Designing a minibinder for a malectin domain

A protein surface built from strands poses a double chemical problem. Its exposed backbone groups need hydrogen-bond partners if water is pushed aside, while the side chains beside them, some greasy and some charged, each need suitable neighbours. The target here, a malectin domain-containing protein from Planctomycetaceae, presents such a site. All structures and outcomes below are model predictions, plausible but untested by experiment.

Target sequence: MTARDHGWVASSGVTGLQTLTIRLDKTAKAPRSYTVRLHFCEPDDVKPGQRVFDVRLGGKSVLEEFDVMATTRTRPKAVVREFKKVTAATELTIDLVARTGTPLLNGVEIVAEDLNRE

Starting binder, 64 residues long: GYWIPLKYQDKPILIPVYDVPPDRIEIEFDEEENIVRVYIEDKNGRVVRVYEVDPDTGRIKRLL

The predicted pose of the binder on its target:
């Protein structure tokens, strides 16, 4: 397993990323429903208010004025935000829009919600 | 370098990101070749780097 070589929250992450697009199925004719988990872990010595950004999943705003340090109050500490019923067909786009500083993203999980019913 | 952990349908994959902080990243799964193709793009969507990753190990198989 690729993740076994490195911890999900250990030393990973990208700052400054604005868009992550994941091509799910380029031939999809109908959308599927997904559970998406976004992982964040502040890498820098910043205070609450110094890194603030919005997140959109599939064009829909899901986090506004998100601030990892305001949530955790300490670092390094992982924060996970889960979003269910995210619809996507051929691709899923994650947009990260800075308000202060740069955006942050440490990891992404995407799981189709109807797997247990098939 | 840096990594973006991605877990898709119970398959964890580490996406290496190491040169310039990217503005945009696009990830394509190629199941026929058993690779993950990563496109690093500038703010206008122009591809500035492409590489292929082994989804089982997370290692780069090819720089394009």

The binder begins with two strands paired to the target through backbone hydrogen bonds. Its first strand follows target V108 to I110, and its third follows target Q18 to R23. Each round makes one mutation in the template, meaning the best design so far, which at first is the starting binder.

Q: What does D42N do in a binder loop?

A: It ranks about the same, so the template stands. The mutation removes a negative charge while preserving size, but neither side chain keeps a steady contact with the target.

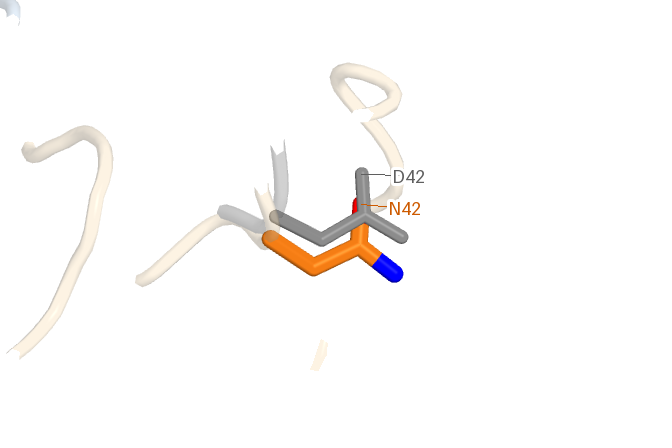
The binder's D42N has no target residue near enough to draw; close-ups show old side chains in gray, new ones in orange and target residues in blue. Here and below, any dashes link polar atoms that lie close in one sampled model; the text follows the consensus of the predictions, so the two can differ.

Q: How does F29Y fare on the binder's third strand?

A: The mutant is inferior by the score and is dropped. F29 rests against target I22, whereas tyrosine only grazes target R23. Binder Q9 also loses its hydrogen bond to the backbone of target A112. The added hydroxyl probably suits the spot beside a greasy isoleucine less well than a plain ring does.

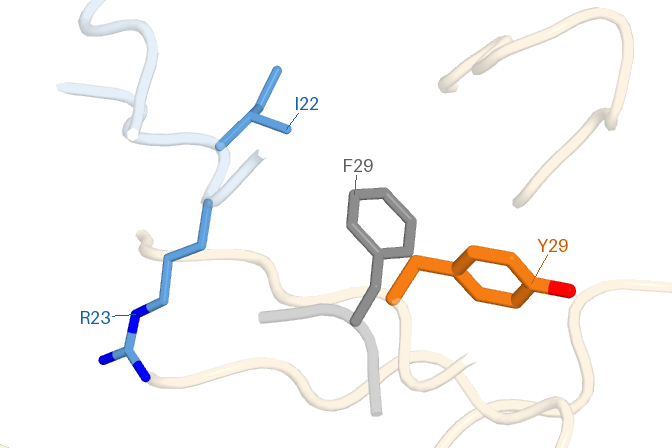
F29Y in the binder, with target I22 and R23.

Q: What comes of Q9R, just past the binder's first strand?

A: The ranking hardly moves, and Q9 stays. Glutamine pairs its backbone with target I110, lies against target A112 and hydrogen-bonds to that residue's backbone. Arginine merely brushes I110. Elsewhere, binder P22 gains contact with target L17, while binder E28 loses its salt bridge to target R23. The glutamine's contacts appear to be dispensable.

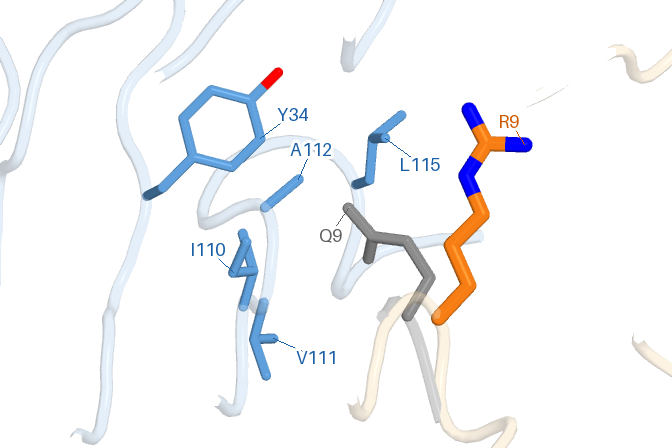
Binder mutation Q9R, shown with target Y34, I110, V111, A112 and L115.

Q: And the opposite charge, Q9E?

A: This too is level with the template, which is retained. Glutamate keeps the backbone pairing with target I110 and gives up the A112 contacts. It forms a salt bridge with target R32 but sits near the negative target E118, so attraction and repulsion may cancel.

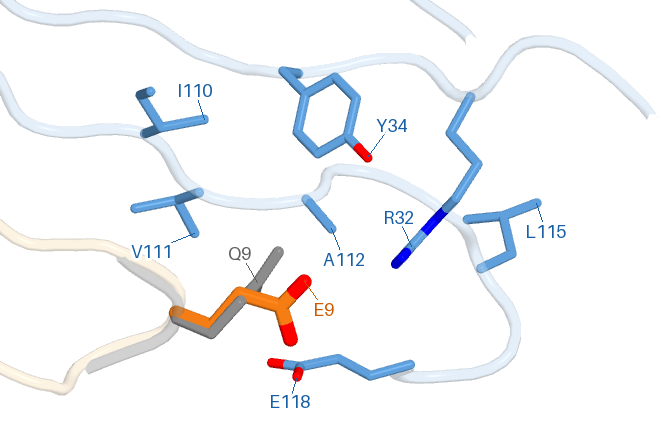
Binder mutation Q9E among target residues including R32, I110, A112 and E118.

Q: What happens with E28F on the binder's third strand?

A: It ranks worse and is set aside. E28 lies along target R23 and forms a salt bridge with it. Phenylalanine touches target R23 and K26 but offers no counter-charge. Binder P5 also loses target S12, and binder Q9 loses its bond to target A112. An acid plausibly suits this positive patch better, although the bridge alone may not explain the result, since Q9R loses it without penalty.

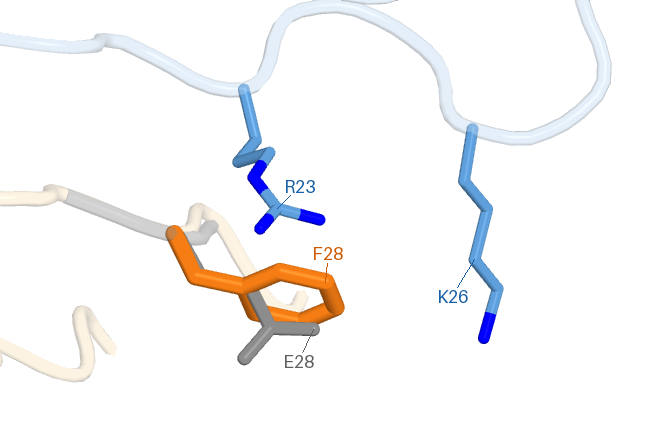
E28F in the binder, beside target R23 and K26.

Q: Does the binder loop mutation T57S make a difference?

A: The two designs score much alike, and T57 remains. Serine lacks one of threonine's methyl-sized branches, but neither residue touches the target consistently.

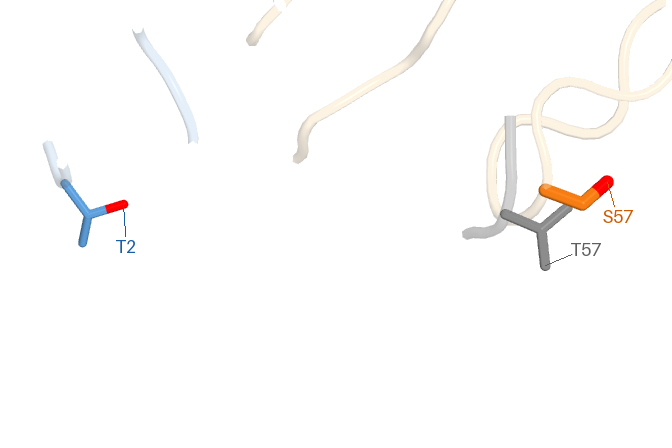
The binder's T57S, with target T2.

Q: Where does E26Y, on the binder's third strand, leave the design?

A: It is inferior by the score, so the template keeps E26. Both side chains lie against target T21 and R23, but only glutamate makes a salt bridge with R23. Tyrosine removes the closeness of like charges with target E91, and binder Y8 gains a hydrogen bond to the backbone of target L24. Those gains apparently fail to repay the lost charge pair.

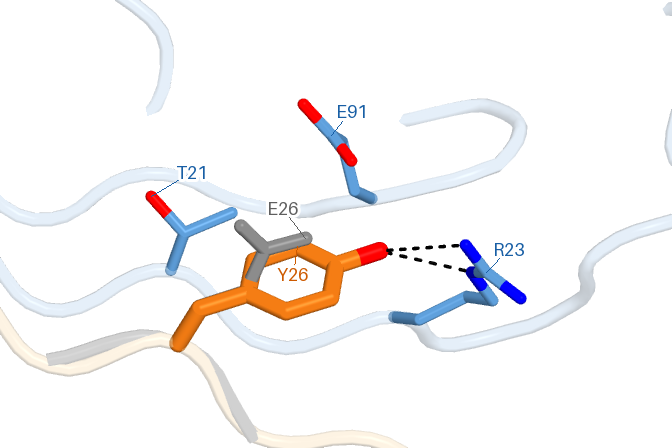
Binder mutation E26Y, with target T21, R23 and E91.

Q: What is the effect of E28P on that same strand?

A: The design ranks far worse and is discarded. Where glutamate meets target R23 in the template, the model cannot place the proline mutant with confidence. Proline has no backbone NH and restricts the chain's shape, so it likely disturbs the strand as well as removing the charge.

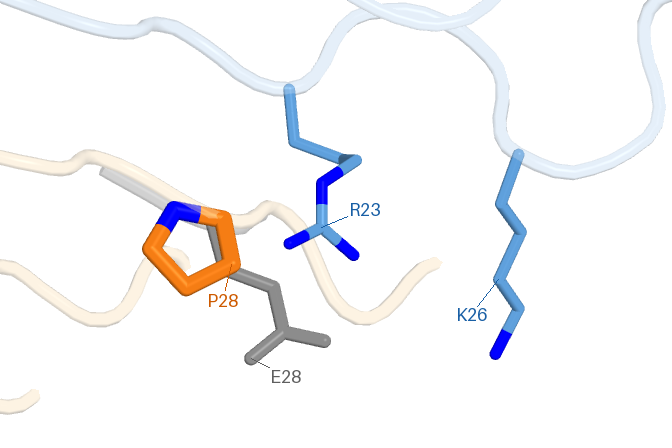
E28P in the binder, with target R23 and K26.

Q: How does I4L compare, on the binder's first strand?

A: It is superior by the score and becomes the template. Isoleucine touches target V14, while leucine reaches target L20 and L105. The two are equal in size, but leucine branches farther from the backbone, which may let it fit this hydrophobic patch more closely.

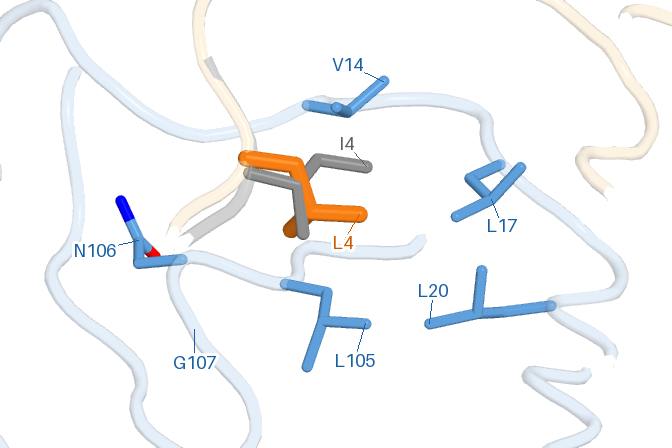
Binder mutation I4L amid target residues including V14, L20 and L105.

Q: What does P22Y do in the loop before the binder's third strand?

A: The rank is essentially unchanged, leaving the I4L template in place. Proline only skims target V14, G16 and L17. Tyrosine settles against V14 and L17 and hydrogen-bonds to the backbone of target T15, while binder L4 picks up V14. These added contacts do not explain the flat result.

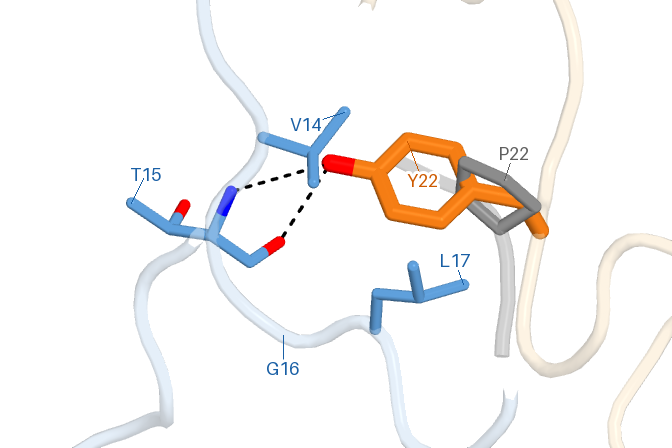
The binder's P22Y, with target V14, T15, G16 and L17.

Q: What follows from Y2W, near the start of the binder chain?

A: It roughly ties with the template and is not adopted. Tyrosine has only glancing contact with target G13, while the larger tryptophan leans on target V14. Extra surface at this chain end seems to count for little.

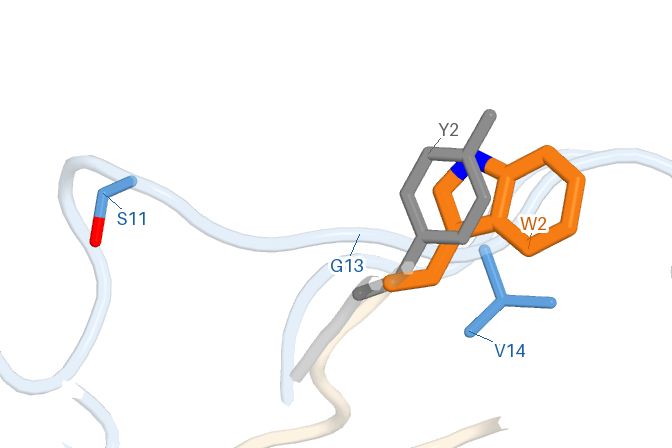
Y2W in the binder, near target S11, G13 and V14.

Q: How does D23H fare at the start of the binder's third strand?

A: It ranks better and joins I4L in the template. Both residues pair through the backbone with target Q18 and T19, but histidine also lays its ring against Q18. Contacts shift on the binder's first strand too: W3 gains a backbone bond to target S11, L4 trades target L20 for V14 and N106, P5 loses target W8, and K7 loses its side contact with target E109. A polar ring covering the glutamine is a plausible source of the gain, though these other shifts may contribute.

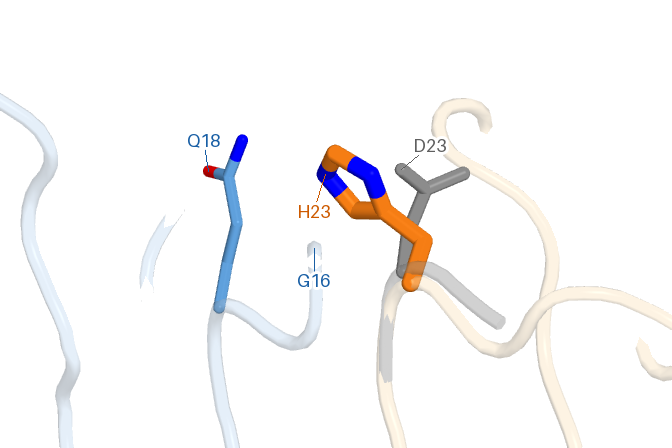
Binder mutation D23H, with target G16 and Q18.

Q: What about W3Y on the binder's first strand?

A: The mutant is superior by the score and is carried forward with I4L and D23H. Tryptophan touches target S11 and makes backbone bonds with S11 and G13, while tyrosine keeps only the G13 bond. Across the interface, binder F29 gains a backbone bond with target R23, and binder I27 loses contact with target I22. The local contacts do not account for the gain, but the smaller ring may let both strands seat better.

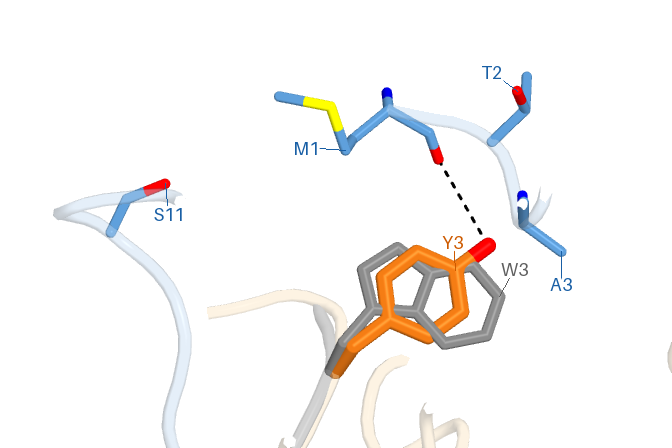
W3Y in the binder, with target M1, T2, A3 and S11.

Q: What does D42N do in the current template?

A: Once more it ranks about the same, and D42 stays. This binder loop position still makes no lasting contact with the target in either form.

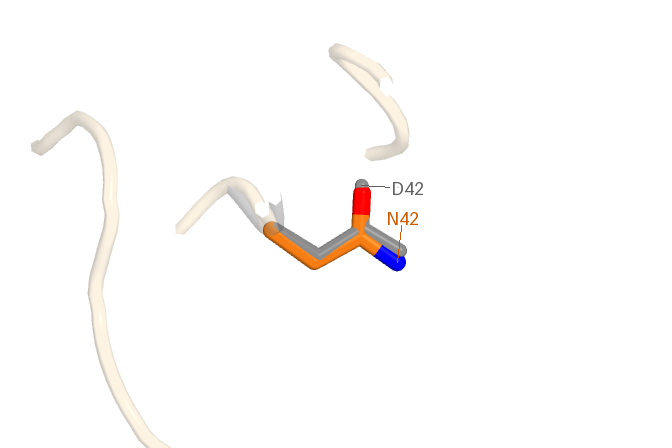
The binder's D42N, with no target residue close enough to show.

Q: How does V50I do on the binder's fifth strand?

A: It ranks worse and is not kept. Neither residue steadily touches the target, so interface contacts offer no explanation. The extra carbon might crowd the binder's own fold.

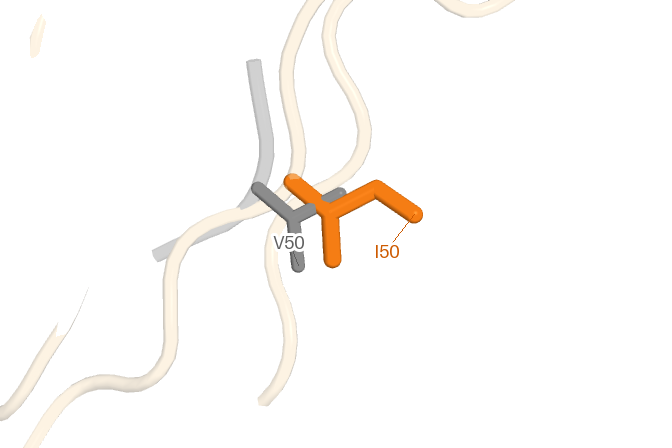
The binder's V50I, with no target residue within drawing range.

Q: What does Y3S do to the binder's first strand?

A: The result is far inferior by the score, and Y3 is retained. The binder shifts its pose, and serine, lacking tyrosine's backbone bond to target G13, only brushes target L24 and D25. Binder L4 loses target V14 and N106, and binder L6 loses target I22. Since both tryptophan and tyrosine hold the pose, a ring here may help keep the strand in position.

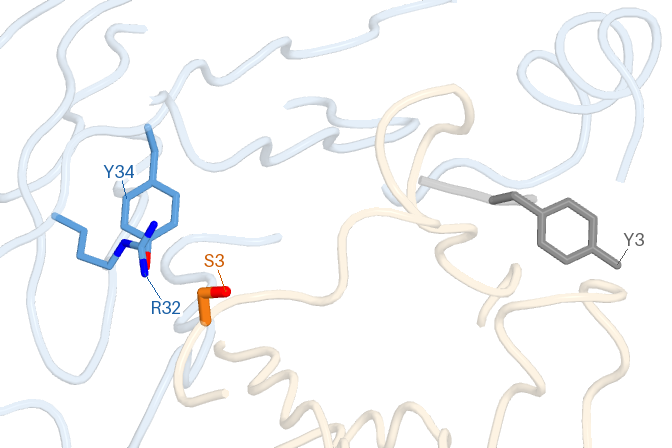
Binder mutation Y3S, with the old binder overlaid on the new pose and target R32 and Y34 drawn.

The best design overall carries W3Y, I4L and D23H. It ranks far better than the starting binder, and its interface is predicted with confidence.

Final sequence: GYYLPLKYQDKPILIPVYDVPPHRIEIEFDEEENIVRVYIEDKNGRVVRVYEVDPDTGRIKRLL

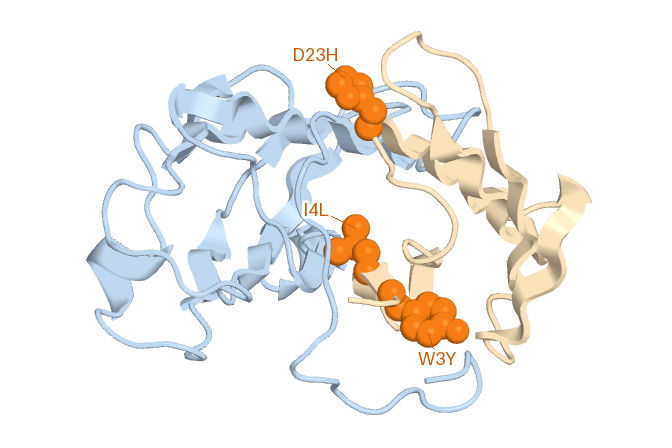
The whole final complex, with the target pale blue, the binder pale orange and the side chains that differ from the start as orange spheres.

The predictions favor a binder with two well-paired strands, one along target V108 to I110 and the other along target Q18 to R23. On the first, they favor a ring at binder position 3, tyrosine over tryptophan, and leucine at position 4 against target V14, L105 and N106. Binder L6, Y8, I25 and I27 supply further hydrophobic contact, though no round tests them. On the other paired strand, the model prefers histidine at position 23 against target Q18, glutamates at 26 and 28 beside target R23, and phenylalanine at 29 against target I22. In the final model, only E26 retains a salt bridge to R23.

Binder positions 2, 9, 22, 42 and 57 tolerate the substitutions tried, with no clear gain. The predictions argue most strongly against serine at position 3 and proline at 28. They also disfavor aromatic replacements for the two glutamates, a hydroxyl on the ring at 29, and isoleucine at 50.